# A helical minibinder against a small secreted protein from Clavicipitaceae

The binder covers a target surface where a helix lies beside a set of strands, with aromatic side chains among polar and charged neighbours. The target is a small secreted protein from Clavicipitaceae, possibly a single domain of it, and the binder is an 89-residue, three-helix minibinder.

Target sequence: MKATQTILAGLVAASSAMAAPARAIQSGDVVRTKAAFQAQFSPAPVPKWTVEEVQRACAPDDGSCTWHLLIDTHVAGKTDVNFVVDGPGASRNNGGPQDFGDFTITSGYDPAGFTTFSAVDNKDGLIAFPAYSDAEVANGNVAAARDYDVYYLSS

Starting binder sequence: ITEKEAKELTRQLFIKFGMAYMRLEAVAERKEGDGDDDDDEEIRKATEYVKYRFFTISLYAIKFLEKNAPTKIVRKYKKRLERIIDALF

Folding the sequences together gives this model.
Amino acid sequence: MKATQTILAGLVAASSAMAAPARAIQSGDVVRTKAAFQAQFSPAPVPKWTVEEVQRACAPDDGSCTWHLLIDTHVAGKTDVNFVVDGPGASRNNGGPQDFGDFTITSGYDPAGFTTFSAVDNKDGLIAFPAYSDAEVANGNVAAARDYDVYYLSS
Amino acid sequence: ITEKEAKELTRQLFIKFGMAYMRLEAVAERKEGDGDDDDDEEIRKATEYVKYRFFTISLYAIKFLEKNAPTKIVRKYKKRLERIIDALF
């Protein structure tokens, strides 16, 4: 498990050295990207997951941020997530995988001002992608409860 | 590496692709509410991130697997990664 995380980090770092081809965005690029997502992530025949009580608390020096989320599958009850991002600039950094009950949670920060999570249910092989803007979690604000589509992880 | 490790590496790549796509969808939703020139550039950057970042990471992952895994494993997981790349382009 940790060996694969190290390998992945190395691949991500190496890929950052490649320049992307320069070309204008076409209207079909968004549609094609959605189609590619749908090819990899099949909708699961389960209720959407409700993620609620979402709040972020960061240390004054931005050396650590803790995210609280309640994930309600409407089938197995609520999972309490207390997810930590450590290191300098934690409020703008990525969080590695952490386990909470059946879930493995990972986070990624986007410079456009939001955080995206992957929430994987390891028991049933399911995934959802909660996301919250900086504004939604600013100053200890509790983000509104939100429903997320649930997908199978491809086998 | 083992087949278990190759499967987990591929799974983690697909998860990162899903997260990157959700970044694009979030930016696109914001633009529907307010059509601004800066929003067009933001959508372009997010789309470019998803397509070319995933493509680049996948190429390096394929090269890593080819160097470090048995041929049967490489063929299986390379095919899965290439299917997504083909859908993107």

Initially, binder helix 1 reaches the target's N-terminal segment, its strands and its helix around Phe37. Binder helices 2 and 3 add contacts along that target helix, and helix 2 also meets the N-terminal segment. Each variant is made from the running best and compared with it. All structures and changes in binding come from computation, not from measurement.

## Helix 1 across the target's helix and strands

Variant 1 changes glutamate 5 to glutamine and methionine 22 to alanine. Binder Glu5 rests on target Thr4, and binder Met22 on target Phe37 and Phe129. Predicted binding is greatly improved, and this becomes the running best. Gln5 only grazes Thr4, while Ala22 keeps Phe129. Further along, binder Glu29 gains a salt bridge to target Arg146, and binder Arg30 gains one to target Glu136, plus a hydrogen bond to the target's Ala131 backbone. The smaller residue 22 may let the helix settle into these contacts, although neither substitution is tested alone.

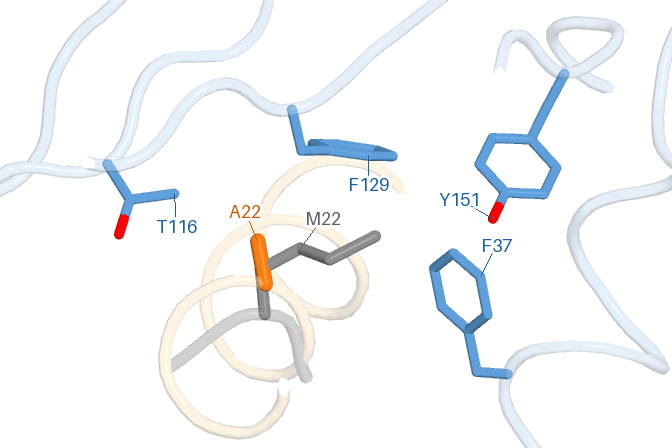
Methionine 22 to alanine near target Phe37, Thr116, Phe129 and Tyr151, with the old side chain gray, the new one orange and target residues blue. Dashes in these pictures mark polar contacts in a single prediction; the text follows the consensus of the predictions, so the two can differ.

Variant 2 combines leucine 9 to valine with methionine 19 to phenylalanine. Binder Leu9 touches target Ile7, Leu8 and Leu11, while binder Met19 lies on target Ser107, Thr116, Phe117, Ser118 and Phe129. Predicted binding is essentially unchanged, and the running best stays. The binder shifts: Val9 has no lasting contact, and Phe19 trades Phe129 for target Thr106 and Gly108. New contacts with the target helix may offset losses at the N-terminal segment.

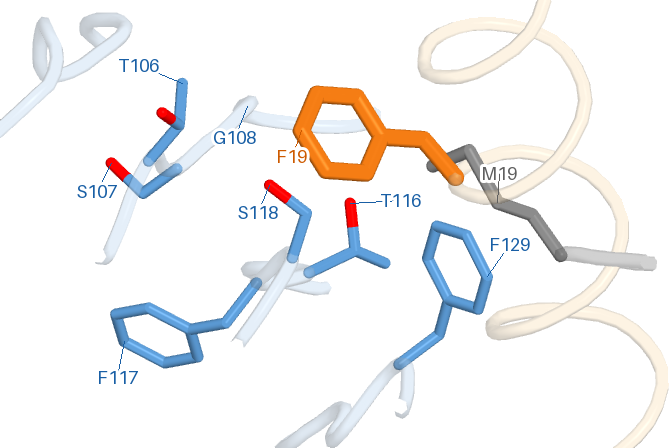
Methionine 19 to phenylalanine among target Thr106, Ser107, Gly108, Thr116, Phe117, Ser118 and Phe129.

Variant 3 changes phenylalanine 14 to glycine and tyrosine 21 to phenylalanine. Binder Phe14 meets target Gln40, and binder Tyr21 lies against target Thr33, Lys34 and Phe37. The modelled interaction gets much weaker. Phe21 keeps the same partners, but Gly14 scarcely reaches target Gln40 and Phe41. Lost packing, glycine's poor helix propensity and the missing hydroxyl could each contribute.

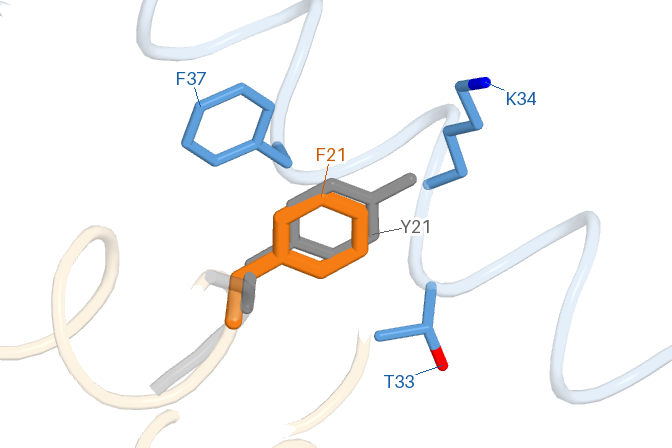
Tyrosine 21 to phenylalanine beside target Thr33, Lys34 and Phe37.

Variant 4 carries arginine 30 to glutamine and leucine 88 to asparagine. Binder Arg30 engages target Ala131 and Glu136, close to the like-charged target Arg146, and binder Leu88 covers target Thr33 and Ala36. The pair is predicted to be very harmful. The binder can no longer be placed reliably, so new contacts are unknown. Removing a salt bridge and a hydrophobic contact together is a plausible cause.

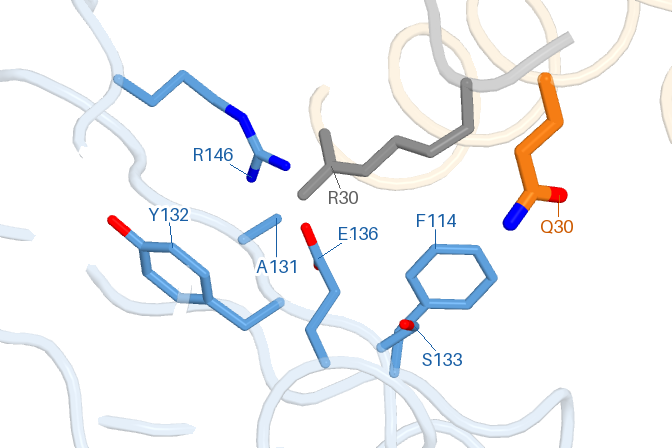
Arginine 30 to glutamine near target Phe114, Ala131, Glu136 and Arg146.

Variant 5 pairs glycine 18 to alanine with tyrosine 21 to phenylalanine. Binder Gly18 brushes target Phe37, Phe41 and Phe129, one turn from where binder Tyr21 meets the target helix. This design scores far below the running best. Its position on the target is uncertain. Even a methyl group may crowd those rings, though its effect cannot be separated from loss of the hydroxyl.

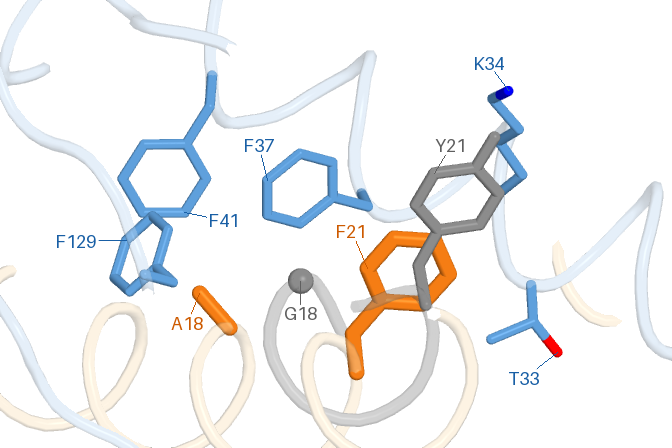
Glycine 18 to alanine and tyrosine 21 to phenylalanine, with target Thr33, Lys34, Phe37, Phe41 and Phe129.

Variant 6 changes arginine 23 to lysine and glutamate 29 to tyrosine. Binder Arg23 forms a salt bridge with target Asp110 and touches target Phe114, while binder Glu29 pairs with target Arg146. Predicted binding is sharply reduced. Lys23 keeps the bridge but loses Phe114, and Tyr29 leans on Arg146 without countering its charge. Binder Arg30 also loses its hydrogen bond and salt bridge, suggesting that these polar contacts depend on one another.

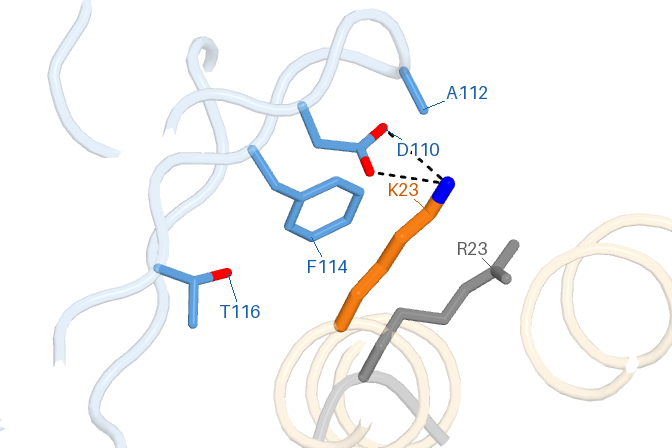
Arginine 23 to lysine beside target Asp110, Ala112, Phe114 and Thr116.

## The margins and flanking helices

Variant 7 changes alanine 28 to isoleucine, at a binder position with no persistent target contact. It is predicted to bind much better and becomes the running best. Ile28 only skims target Val30, and helix 2 gives up contacts with target Ser15, Ser16 and Ala20. The contacts do not explain so large a gain, though the bigger side chain might improve packing within the binder.

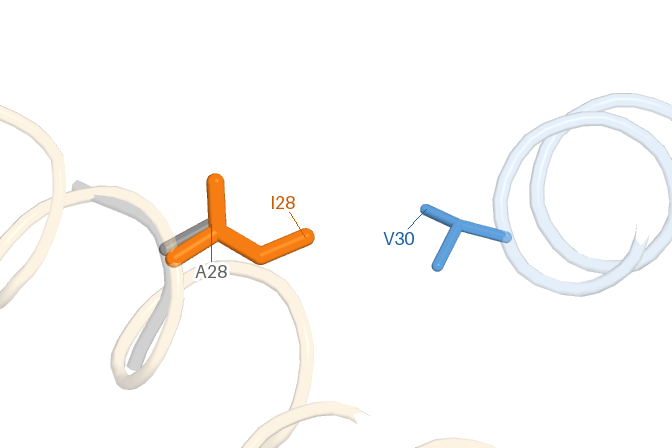
Alanine 28 to isoleucine near target Val30.

Variant 8 changes arginine 44 to glutamate, where binder helix 2 touches target Ile25. The modelled interaction gets weaker. Glu44 still meets Ile25, and contacts are added elsewhere, so packing offers no explanation. The reversed charge may be unfavorable near target Asp29, which lies against the same binder helix.

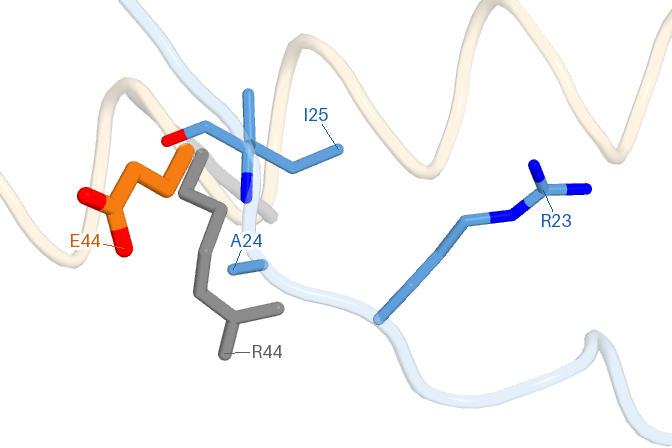
Arginine 44 to glutamate beside target Arg23, Ala24 and Ile25.

Variant 9 joins tyrosine 21 to phenylalanine with isoleucine 84 to serine. Binder Tyr21 contacts target Thr33, Lys34 and Phe37, and binder Ile84 contacts target Ala39 and Gln40. Predicted binding is reduced. Phe21 retains its partners and Ser84 hydrogen-bonds to Gln40, while binder Leu24 leaves target Thr33. The new bond may not repay the lost nonpolar packing, but either substitution could be responsible.

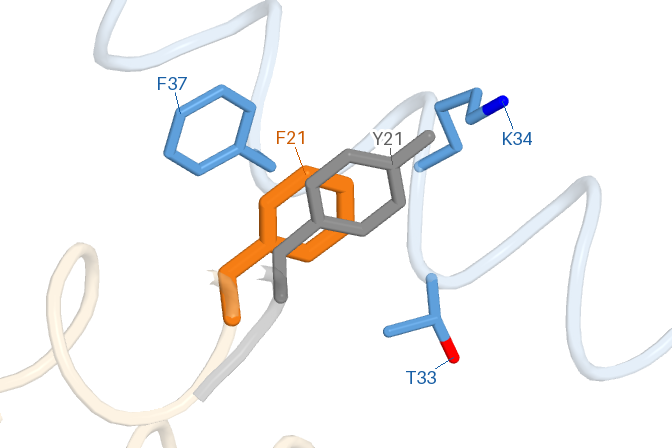
Tyrosine 21 to phenylalanine against target Thr33, Lys34 and Phe37.

Variant 10 changes alanine 61 to glutamate, at a helix 2 position that makes no stable contact with the target. The substitution is predicted to be harmless, but is not carried forward. Glu61 also finds no partner. The binder shifts, gaining some contacts and losing others, which presumably balance.

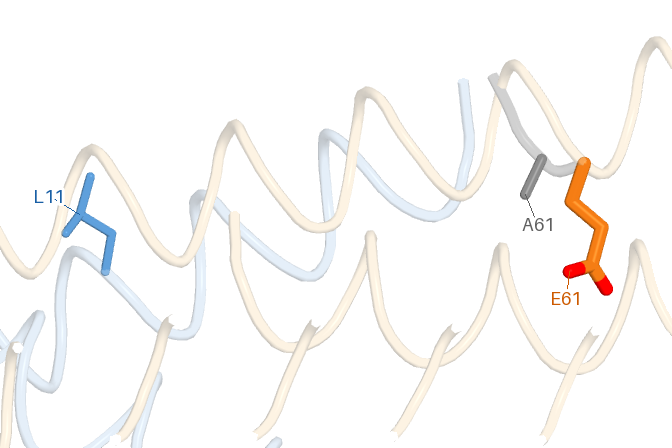
Alanine 61 to glutamate, shown with target Leu11.

## Along the face of helix 1

Variant 11 changes tyrosine 21 to isoleucine, replacing the ring that lies on target Thr33, Lys34 and Phe37. It is predicted to bind far worse. Ile21 no longer reaches Lys34, and binder Arg30 loses contact with target Arg146 and its hydrogen bond to target Ala131. A short, branched side chain probably seats the helix less well than tyrosine.

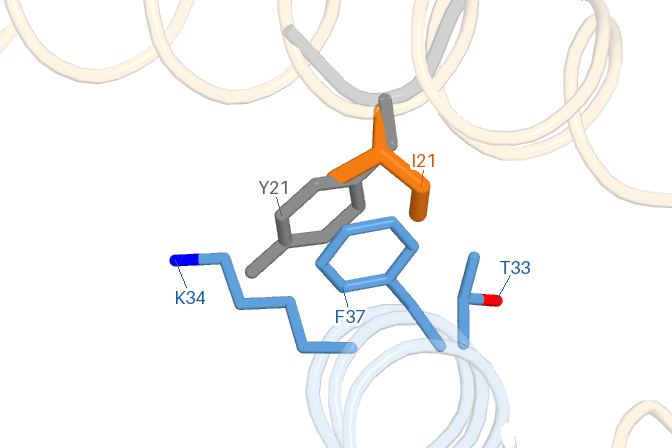
Tyrosine 21 to isoleucine beside target Thr33, Lys34 and Phe37.

Variant 12 carries alanine 26 to tyrosine and glutamate 29 to leucine. Binder Ala26 sits on target Phe114, and binder Glu29 pairs with target Arg146. The modelled interaction becomes much weaker. Tyr26 reaches target Ala131 and hydrogen-bonds to target Glu136, but binder Arg30 loses its bonds to both, and Leu29 holds no contact. The tyrosine may displace Arg30, compounding the loss of the Glu29 bridge.

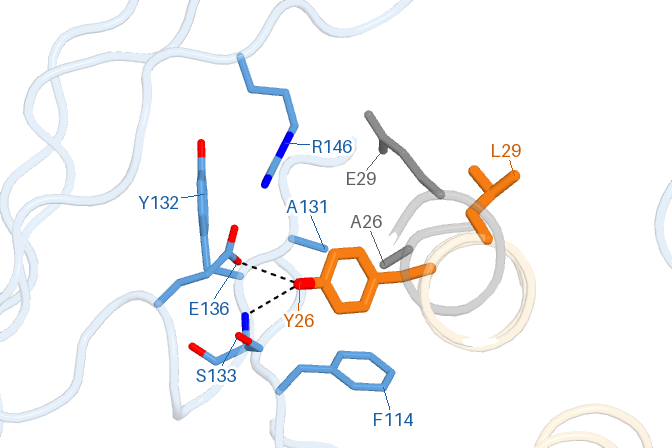
Alanine 26 to tyrosine and glutamate 29 to leucine near target Phe114, Ala131, Glu136 and Arg146.

Variant 13 changes phenylalanine 17 to tyrosine, where the binder's ring presses against target Ala36 and Phe37. This is predicted to be strongly harmful. Tyr17 maintains no contact with the target. The site likely lacks either the room or the hydrogen-bond partner that a buried hydroxyl requires.

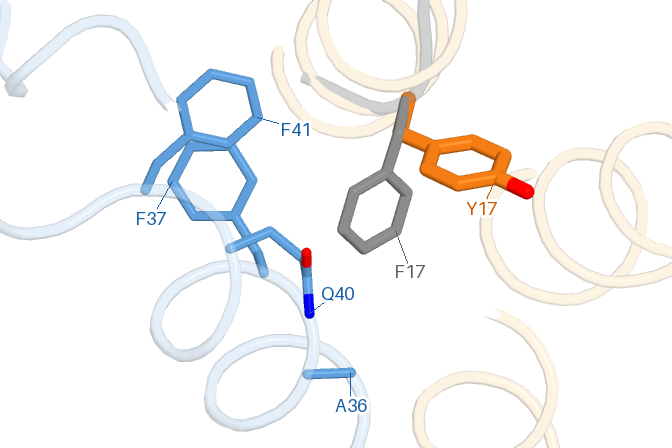
Phenylalanine 17 to tyrosine near target Ala36, Phe37, Gln40 and Phe41.

Variant 14 changes arginine 11 to asparagine. Binder Arg11 lies along target Leu153. The variant scores far below the running best. Asn11 makes only a glancing contact with target Ser154, suggesting that arginine's long aliphatic stem supplies packing that asparagine is too short to provide.

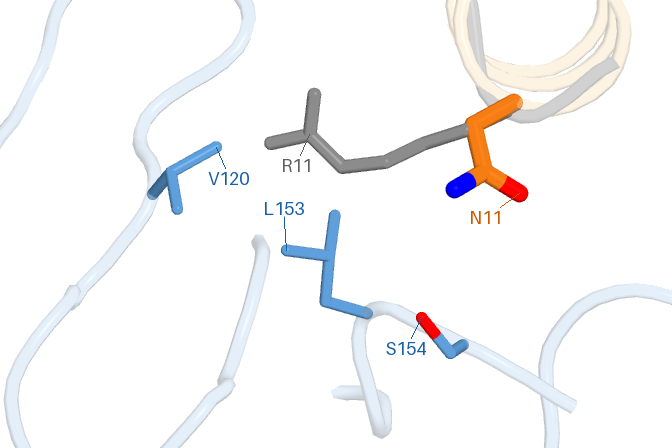
Arginine 11 to asparagine near target Val120, Leu153 and Ser154.

## The target helix and surrounding surfaces

Variant 15 combines glutamate 25 to arginine with tyrosine 52 to phenylalanine. Neither binder residue has a sustained target contact in the running best. Predicted binding is greatly reduced. Phe52 now touches target Ala19 and Ala20, Arg25 finds no partner, and the bridge from binder Glu29 to target Arg146 disappears. A positive charge one turn from Glu29 may divert it or repel Arg146, although that substitution is not isolated.

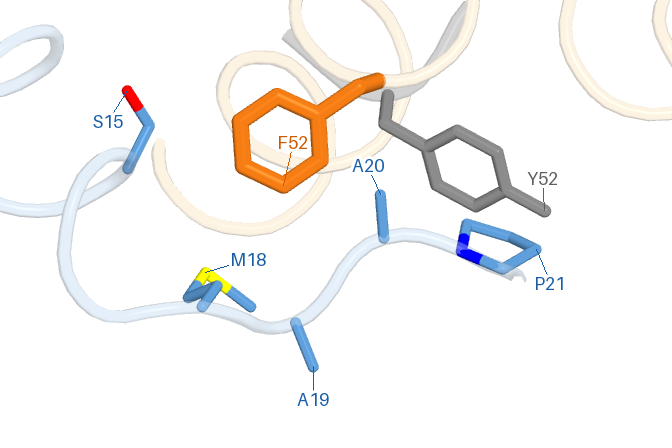
Tyrosine 52 to phenylalanine near target Ser15, Met18, Ala19, Ala20 and Pro21.

Variant 16 changes tyrosine 49 to lysine and alanine 87 to leucine. Binder Tyr49 just reaches target Asp110, and binder Ala87 touches target Ala36. The modelled interaction gets stronger, and both substitutions enter the running best. Lys49 forms a salt bridge with Asp110, Leu87 stays on Ala36, and binder Arg30 adds packing against target Phe114 and Glu136. The charge pairing, the larger nonpolar surface or both may account for the gain.

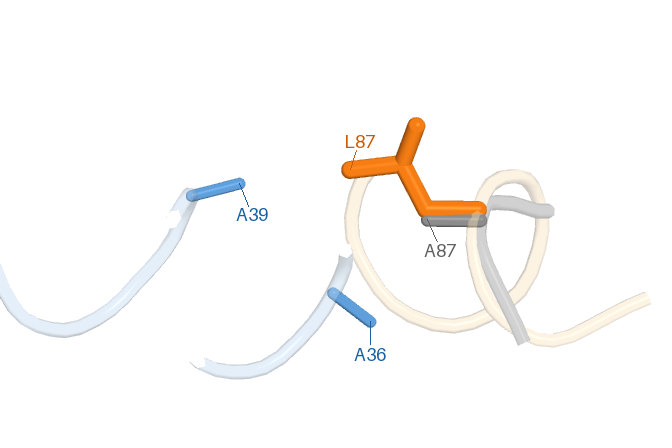
Alanine 87 to leucine beside target Ala36 and Ala39.

Variant 17 changes phenylalanine 14 to leucine, where the binder rests on target Gln40. It is predicted to bind worse. Leu14 still touches Gln40, and contacts with the target's N-terminal segment appear elsewhere. A flat ring may cover the glutamine better, though the contacts alone do not show why.

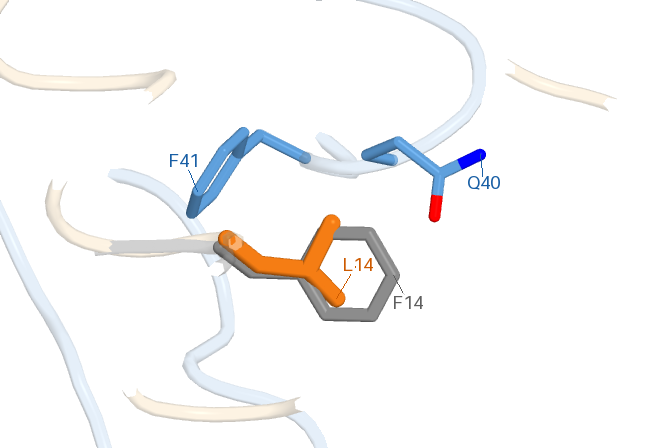
Phenylalanine 14 to leucine beside target Gln40 and Phe41.

## The whole interface

The overall best is variant 16, which is predicted to bind far better than the starting design. It carries glutamate 5 to glutamine, methionine 22 to alanine, alanine 28 to isoleucine, tyrosine 49 to lysine and alanine 87 to leucine, and its interface is modelled with confidence.

Final binder sequence: ITEKQAKELTRQLFIKFGMAYARLEAVIERKEGDGDDDDDEEIRKATEKVKYRFFTISLYAIKFLEKNAPTKIVRKYKKRLERIIDLLF

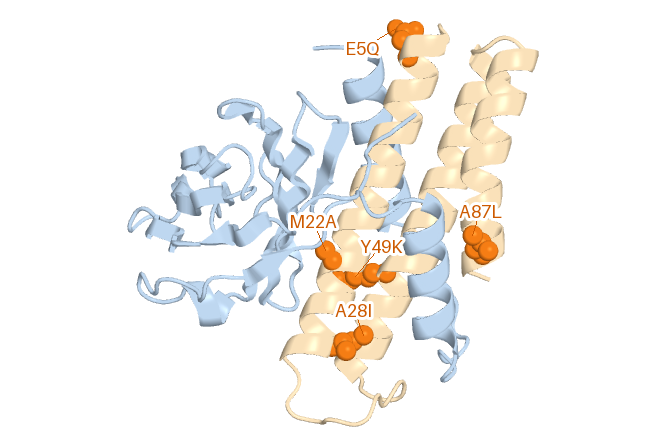
The final complex, with the target pale blue, the binder pale orange and side chains that differ from the start as orange spheres.

The predictions favor an interface carried by binder helix 1. Against the target helix, they prefer aromatic Phe14, Phe17 and Tyr21, with nonpolar Ile84, Leu87 and Leu88 alongside on binder helix 3. They also favor a long side chain at binder position 11 to reach target Leu153, and isoleucine over alanine at position 28. Binder position 19 covers the strands and appears to accept methionine or phenylalanine.

Paired substitutions suggest, less directly, that binder positions 18, 22 and 26 should stay small opposite the target's phenylalanines. They also point to complementary charges: binder Arg23 and Lys49 for target Asp110, binder Glu29 for target Arg146, and binder Arg30 for target Glu136.

In the binder, the predictions argue against a hydroxyl on ring 17, loss of the rings at 14 or 21, and glutamate at 44. They likewise disfavor changes that break the Glu29 and Arg30 salt bridges, even when new contacts form elsewhere.